# Side-chain changes in a nanobody designed against a DUF4258 protein

The target is a DUF4258 domain-containing protein from Cyanophyceae.

Target sequence: MRVETQFLTPTEIGRELEKLTSKKMSGMQVNRILQEIKLQRKVANVWEPTILGRGLSIILPYTGKNNYSGFQVKWSTDVIGLIKYHIESDA

Starting nanobody (VHH), numbered sequentially along the chain: EVQLVESGGGLVQPGRSLTLSCAASGFTIKNNWGGWYRQAPGKQRELVAAIYREVAVYADSVKGRFTISRDNAKNSIYLQMNSLRPEDTALYYCAGLDRNSDKDLYWGQGTQVTVSS

A model of the two together, with the target as the first chain:
């Protein structure tokens, strides 16, 4: 039984899906699936959660190398089952 | 025209149960998202539960107490609410999302749930 919700980047979700399915899954592929199931959309080349996706994600400020700043979307581990089901249901 | 019509709200004592129903017309729940949100006075509307095909997800505050389900033949979704607490008091909205649409969620009118002694 889960005591607390974890939030993962799309790359980290891909690693969890690889463990479950034995198929390599990139963060880019995870982001496309999240779009296909309507948890996010691409707006001006940036991934943005939908209202539904905001219920399953958090958005954290991010400062990268050379003081580049932006936002990182992390997703509840509950989306792993949603993504897995979607992959297995679409032939 | 999309319509979502909620029912089943009411006043109940803590520890009791309620079942909310949402009948949809104008779009098909099968293969689309269905969900329940709630809004207490002075707070933002929050996700309670959502279902996509065979997979349900829940807010942490309701896990183990609430169950979302759907009946594709009746084009309806349900929320079974057990072990109700005063903090569950809110206006509960049915929501639907057409996965082929760029629009946000469709919303029902809401049904009030009040949990009080």
């Amino acid at each position: 039984m889960r005591v607390e919700t974890q939030f993962l980047t799309p790359t980290e979700i891909g690693r969890e899906l690889e463990k479950l399915t034995s198929k390599k899954m990139s963060g880019m592929q995870v982001n496309r699936i999240l779009q296909e199931i309507k948890l996010q959309r691409k707006v001006a080349n940036v991934w943005e959660p939908t209202i539904l996706g905001r219920g399953l994600s958090i958005i954290l400020p991010y400062t990268g190398k050379n003081n580049y700043s932006g936002f990182q979307v992390k997703w509840s581990t509950d989306v792993i089952g949603l993504i897995k089901y979607h992959i297995e249901s679409d032939a | 025209e999309v319509q979502l019509v909620e029912s089943g709200g009411g006043l109940v004592q803590p520890g009791r149960s309620l079942t909310l129903s949402c009948a949809a017309s104008g779009f098909t729940i099968k293969n689309n998202w269905g969900g329940w949100y709630r809004q207490a006075p002075g707070k933002q509307r929050e996700l309670v539960a959502a279902i996509y095909r065979e997979v349900a997800v829940y807010a942490d505050s309701v896990k183990g107490r609430f169950t979302i389900s759907r009946d594709n033949a009746k084009n309806s979704i349900y929320l079974q609410m057990n072990s109700l607490r005063p903090e569950d008091t809110a206006l509960y909205y049915c929501a639907g999302l057409d996965r082929n649409s760029d629009k946000d969620l469709y919303w029902g009118q809401g049904t009030q749930v009040t949990v009080s002694s």

All structures and binding effects described here are computed, and none is measured.

Step 1. Mutating Arg53 to Met, in the binder's CDR2 loop, is expected to help. Arginine rests against target Tyr85 and forms a salt bridge with target Asp90, while methionine keeps only the tyrosine contact. The charge pair seems dispensable here, perhaps because an exposed salt bridge gains little over contact with water. The Met53 design becomes the baseline.

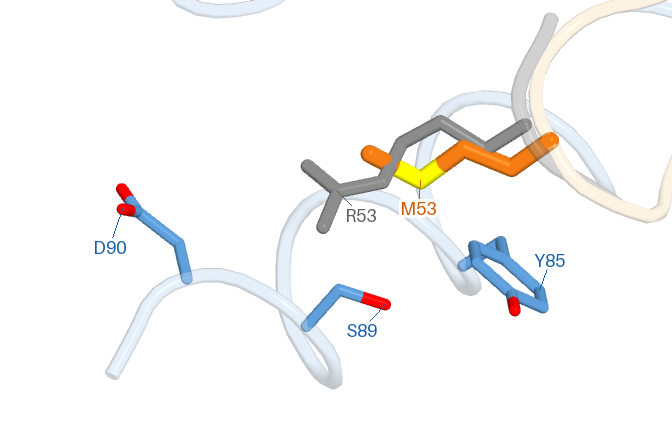
Arg53 to Met beside target Tyr85, Ser89 and Asp90, with the old side chain gray, the new one orange and target residues blue. These views use one predicted model apiece and draw its polar contacts as dashes; the discussion ignores those that don't recur across predictions.

Step 2. With Asn31 to Gly and Trp33 to Ile in CDR1, plus Gly96 to Ala in CDR3, the nanobody is predicted to bind far more weakly. In the baseline, Trp33 hydrogen-bonds to the backbone of target Ile37 and covers target Leu39, Leu52 and Leu82. Binder Asn31 and Gly96 have no steady partners, although adding or removing glycine can reshape a loop. The variant cannot be placed reliably on the target, and no single mutation can be blamed.

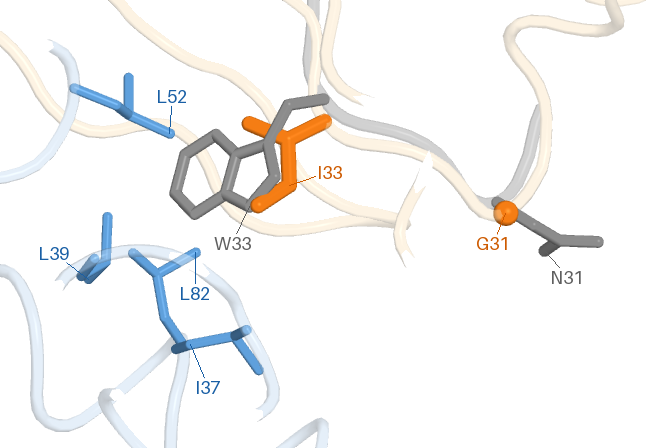
Trp33 to Ile and Asn31 to Gly, with target Ile37, Leu39, Leu52 and Leu82.

Step 3. Val57 to Tyr, in CDR2, is expected to hurt badly. Valine sits against target Leu56, Asp78 and Leu82, whereas the tyrosine variant has no trustworthy bound arrangement. A likely reason is that a large ring does not fit where a short, branched side chain does.

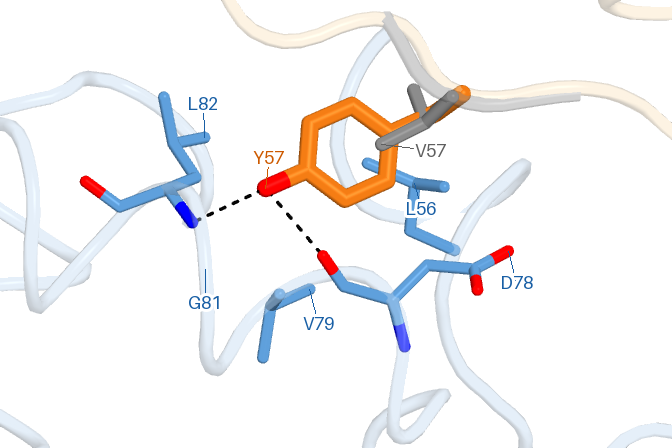
Val57 to Tyr among target Leu56, Asp78, Gly81 and Leu82.

Step 4. Changing Leu97 to Tyr, Asp98 to Arg and Arg99 to Tyr, all in CDR3, gives a design predicted to bind more weakly. Tyr97 leans on target Lys38 as leucine did, but Arg98 loses the aspartate's faint contact with it. Tyr99 only grazes that lysine, where arginine also brushed target Glu36 and His86. Binder Trp107 gains contact with target Ile51, while the backbone of binder Ser101 loses its hydrogen bond to the lysine. The loop may sit less comfortably as a whole.

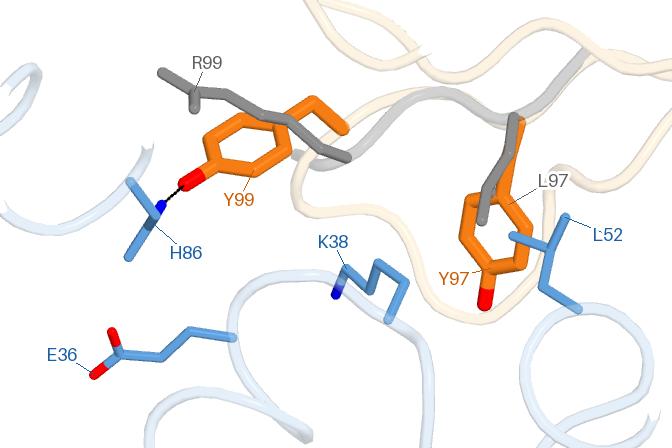
Leu97 to Tyr and Arg99 to Tyr, with target Glu36, Lys38, Leu52 and His86.

Step 5. Trp33 to Met together with Leu97 to Glu is expected to hurt. Methionine still reaches target Leu39, Leu52 and Leu82 but lacks the hydrogen bond to target Ile37. Glu97 lies against target Lys38, like leucine, and forms no salt bridge, so it may bring an uncompensated charge into the interface. Among other shifts, binder Tyr37 gains a bond to the backbone of target Ile51, and binder Tyr52 leaves target Leu82. Either mutation could be responsible.

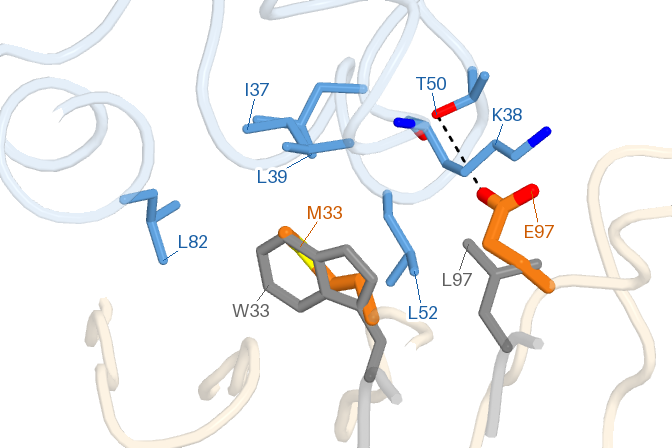
Trp33 to Met and Leu97 to Glu, with target Ile37, Lys38, Leu39, Leu52 and Leu82.

Step 6. Glu54 to Asp, in CDR2, leaves predicted binding about the same. Glutamate lies against target Tyr85, and the shorter aspartate hardly reaches it, which suggests that this contact contributes little. The baseline keeps Glu54.

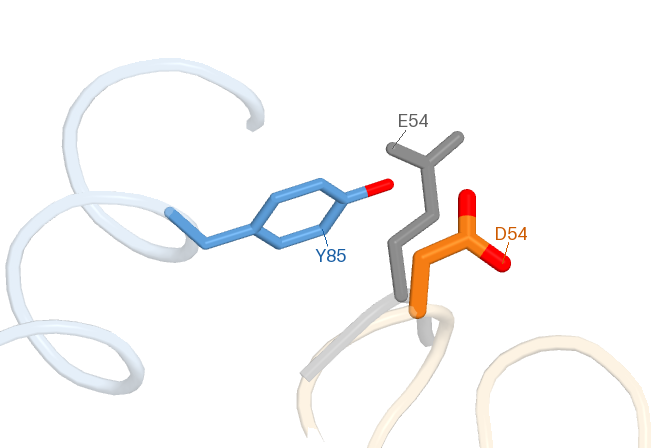
Glu54 to Asp next to target Tyr85.

Step 7. After Leu97 to Val, the nanobody is predicted to bind more tightly. Valine keeps the contact with target Lys38 and adds target Leu52. Binder Asp104 now touches target Ile51 and hydrogen-bonds to its backbone, and binder Met53 reaches target Ser89. A shorter hydrophobic side chain may let CDR3 settle closer to the surface. Val97 joins Met53 in the baseline.

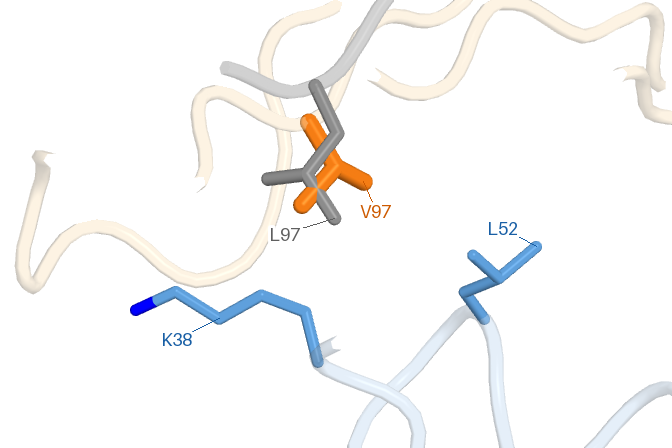
Leu97 to Val beside target Lys38 and Leu52.

Step 8. Asp104 to Tyr, in CDR3, is expected to hurt severely. Besides its contacts with target Ile51, the aspartate forms a salt bridge with target Arg41. With tyrosine, no dependable model of the complex emerges. Losing the negative charge, adding a bulky ring, or both could account for this.

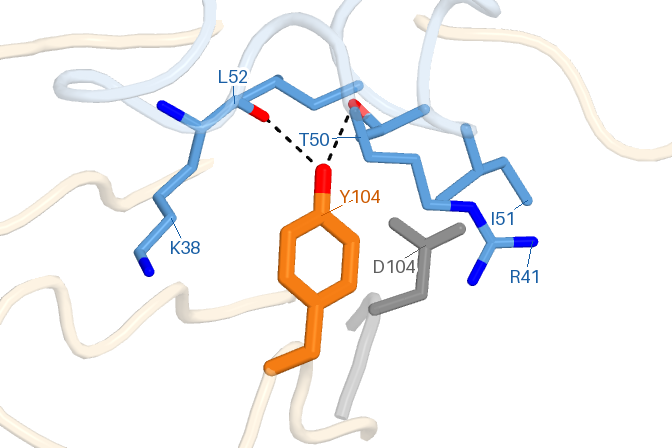
Asp104 to Tyr, with target Lys38, Arg41, Thr50, Ile51 and Leu52.

Step 9. The pairing of Trp33 to Ile with Arg99 to Ile is expected to help. Ile33 gives up the bond to target Ile37 and the contact with Leu82, keeps target Leu39 and Leu52, and adds Lys38. Ile99 skims that lysine, whereas Arg99 in this baseline pairs with target Asp90. Some other contacts lapse, but binder Tyr37, in the framework, gains hydrogen bonds to the backbone of target Ile51 and Gly55, perhaps because less bulk allows a closer approach. Both mutations enter the baseline and share the credit. Ile33 was also part of step 2, so that result probably depended on the residues accompanying it.

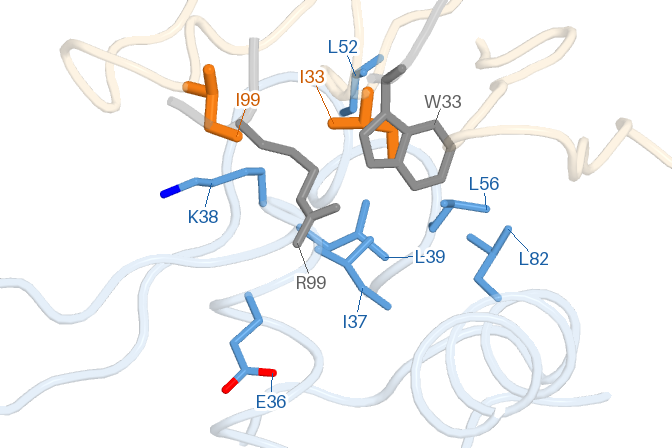
Trp33 to Ile and Arg99 to Ile, with target Ile37, Lys38, Leu39, Leu52 and Leu82.

Step 10. A design carrying Gly34 to Leu in CDR1, Met53 to Tyr in CDR2 and Leu105 to Gln in CDR3 is predicted to bind more tightly. Position 34 stays at the fringe of target Leu52, and position 53 stays on target Tyr85. Where Leu105 only brushed target Ile51, glutamine lies against target Thr50 and Ile51 and hydrogen-bonds to the latter's backbone. Binder Val97 gains contact with target Leu52, while binder Asp102 loses its salt bridges to target Lys38 and Arg41. An amide suits exposed loop backbone, making Gln105 a plausible contributor, though its effect is not isolated. All three mutations pass into the baseline.

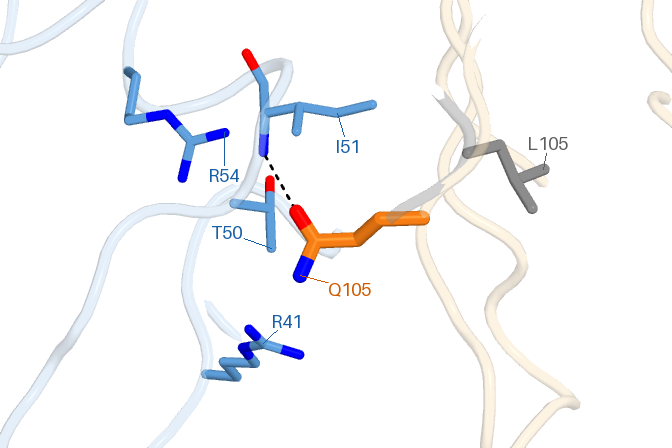
Leu105 to Gln near target Arg41, Thr50, Ile51 and Arg54.

Step 11. Asp98 to Gly is expected to make little difference. Both residues are only marginally in touch with target Lys38. The backbone of binder Ser101 gains a hydrogen bond to target Arg41 as binder Ile99 slips off the lysine, and these shifts may cancel. Asp98 stays.

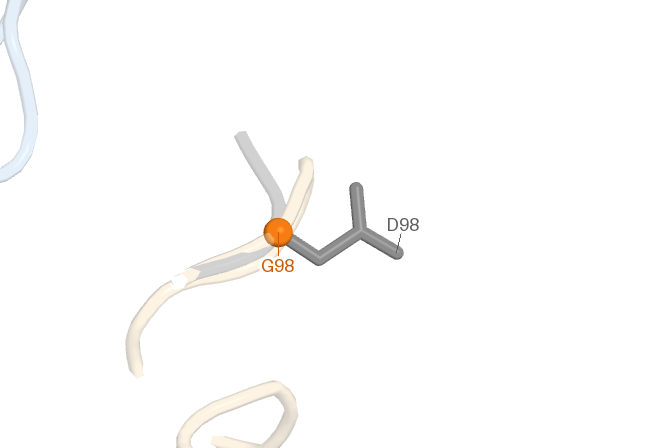
Asp98 to Gly, with no target residue close enough to be drawn.

Step 12. Ile33 to Phe with Ala95 to Leu, at the base of CDR3, is expected to hurt greatly. Phenylalanine keeps target Leu52 but trades target Lys38 and Leu39 for Ile37 and Leu82. Leu95 loses the contact that alanine makes with target Ile51, and binder Tyr37 loses its bond to target Gly55. CDR2 picks up some contacts, so the larger residues may shift the whole nanobody into a poorer position.

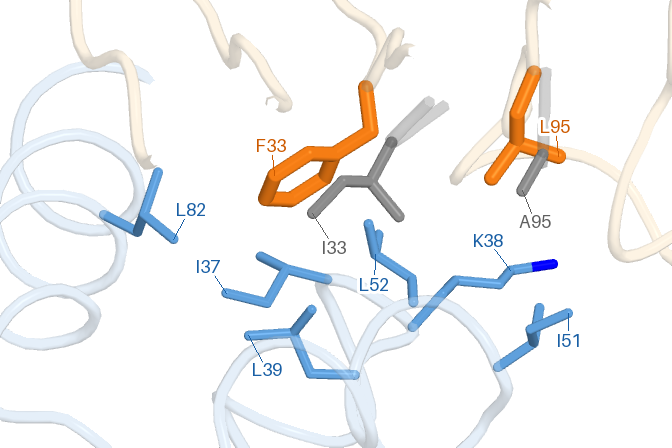
Ile33 to Phe and Ala95 to Leu, with target Ile37, Lys38, Leu39, Ile51, Leu52 and Leu82.

Step 13. Predicted binding is essentially unchanged by Glu54 to Tyr. In this baseline the glutamate both touches and hydrogen-bonds to target Tyr85, while the new tyrosine finds no lasting partner. As in step 6, the contact appears to be worth little. Glu54 is retained.

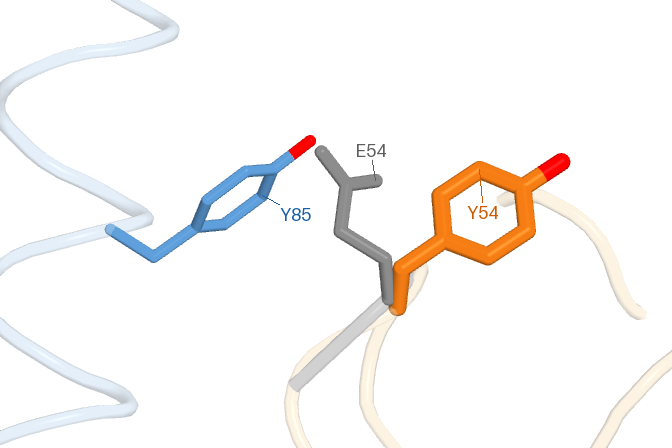
Glu54 to Tyr next to target Tyr85.

Step 14. With Ile33 to Glu alone, the nanobody is predicted to bind much more weakly. Isoleucine meets target Lys38, Leu39 and Leu52, and glutamate keeps only Leu52, forming no salt bridge with the lysine. A carboxylate is costly to remove from water, and this leucine-rich patch probably offers little in return.

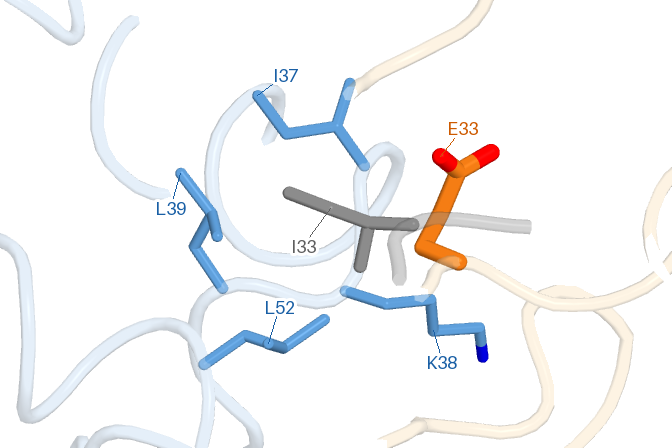
Ile33 to Glu among target Ile37, Lys38, Leu39 and Leu52.

Step 15. Ala95 to Tyr is expected to hurt a great deal. Alanine's methyl group touches target Ile51, but the ring lands on target Leu52 instead. Binder Ile33 comes away from target Lys38 and Leu39, and binder Tyr37 again loses its bond to target Gly55. New contacts with target Thr5, Gly81 and Leu82 do not make up for it. Read alongside step 12, this suggests that position 95 has little spare room.

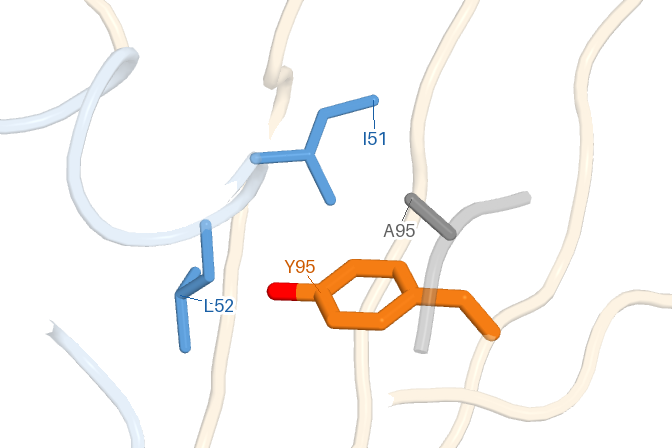
Ala95 to Tyr beside target Ile51 and Leu52.

Step 16. The variant with Val57 to His and Ile99 to Tyr is predicted to bind more weakly. Histidine keeps target Leu56 and Asp78 and adds a hydrogen bond to the aspartate, but loses target Leu82. Tyr99 rests on target Lys38 as isoleucine does. Exchanging hydrophobic contact for a polar bond may be a poor trade at 57, although Tyr99 could share the blame.

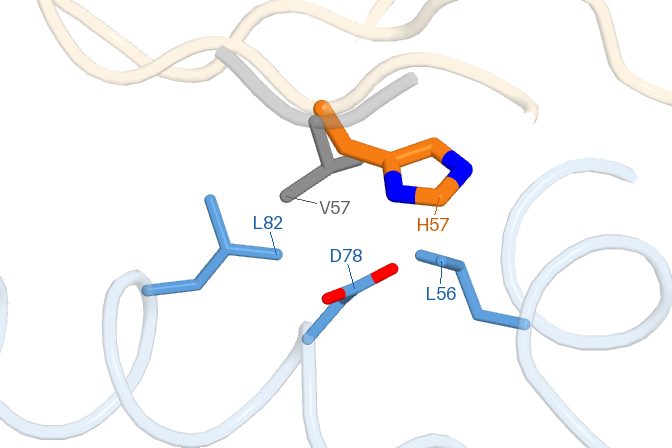
Val57 to His, with target Leu56, Asp78 and Leu82.

Step 17. Together, Tyr53 to Leu, Glu54 to Asp and Val57 to Asp are expected to hurt sharply. Leu53 stays on target Tyr85, while Asp54 hardly reaches it and binder Tyr52 loses it. Asp57 gives up target Leu56 and Leu82 and puts its negative charge beside target Asp78. Since Asp54 made little difference in step 6, repulsion and lost hydrophobic contact at 57 are the likeliest causes, though neither is tested alone.

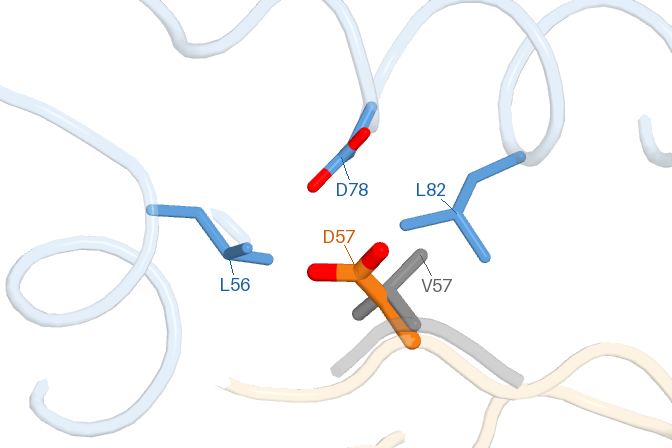
Val57 to Asp, with target Leu56, Asp78 and Leu82.

Step 18. Combining Ile33 to Trp with Ile99 to Asp yields a nanobody predicted to bind far more weakly. Tryptophan keeps isoleucine's partners and regains target Leu82 and the bond to target Ile37. Asp99 stays on target Lys38 and adds a salt bridge to it. These local gains do not explain the result. The cost may lie elsewhere, as binder Tyr37 stops resting against target Ile51, and binder Tyr52 loses both target Tyr85 and its hydrogen bond to target His86.

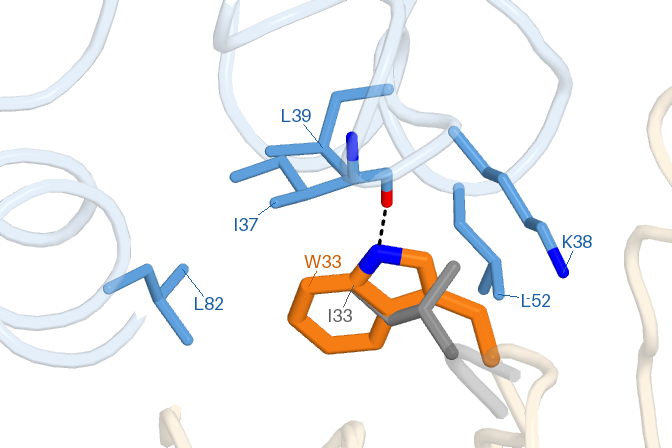
Ile33 to Trp among target Ile37, Lys38, Leu39, Leu52 and Leu82.

The best design overall is the baseline from step 10, which has a confidently modelled interface and is predicted to bind far more tightly than the start. It differs from the start by Ile33, Leu34, Tyr53, Val97, Ile99 and Gln105.

Final sequence: EVQLVESGGGLVQPGRSLTLSCAASGFTIKNNILGWYRQAPGKQRELVAAIYYEVAVYADSVKGRFTISRDNAKNSIYLQMNSLRPEDTALYYCAGVDINSDKDQYWGQGTQVTVSS

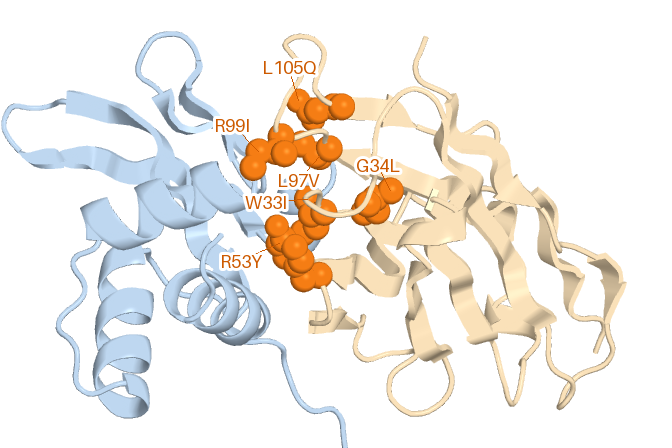
The whole final complex, with the target pale blue, the binder pale orange and side chains that differ from the start shown as orange spheres.

Against this target, the predictions favor compact hydrophobic side chains at the heart of the interface: binder Ile33 on target Lys38, Leu39 and Leu52, binder Val57 on target Leu56 and Leu82, binder Ala95 on target Ile51, and binder Val97 on target Lys38 and Leu52. Around them, the favored design has polar groups with definite partners. Binder Tyr37 and Gln105 bond to the target backbone at Ile51, binder Tyr52 bonds to target His86, and binder Asp104 pairs with target Arg41. An uncharged Met or Tyr at binder position 53 suits target Tyr85, while binder positions 54 and 98 tolerate the single mutations tried.

The predictions disfavor large side chains at binder positions 57 and 95, an acid at 33 or facing target Asp78, and an aromatic ring in place of binder Asp104. They also argue against judging a mutation by its own new hydrogen bond or salt bridge, since the better designs appear to be those in which the neighboring residues stay well seated too.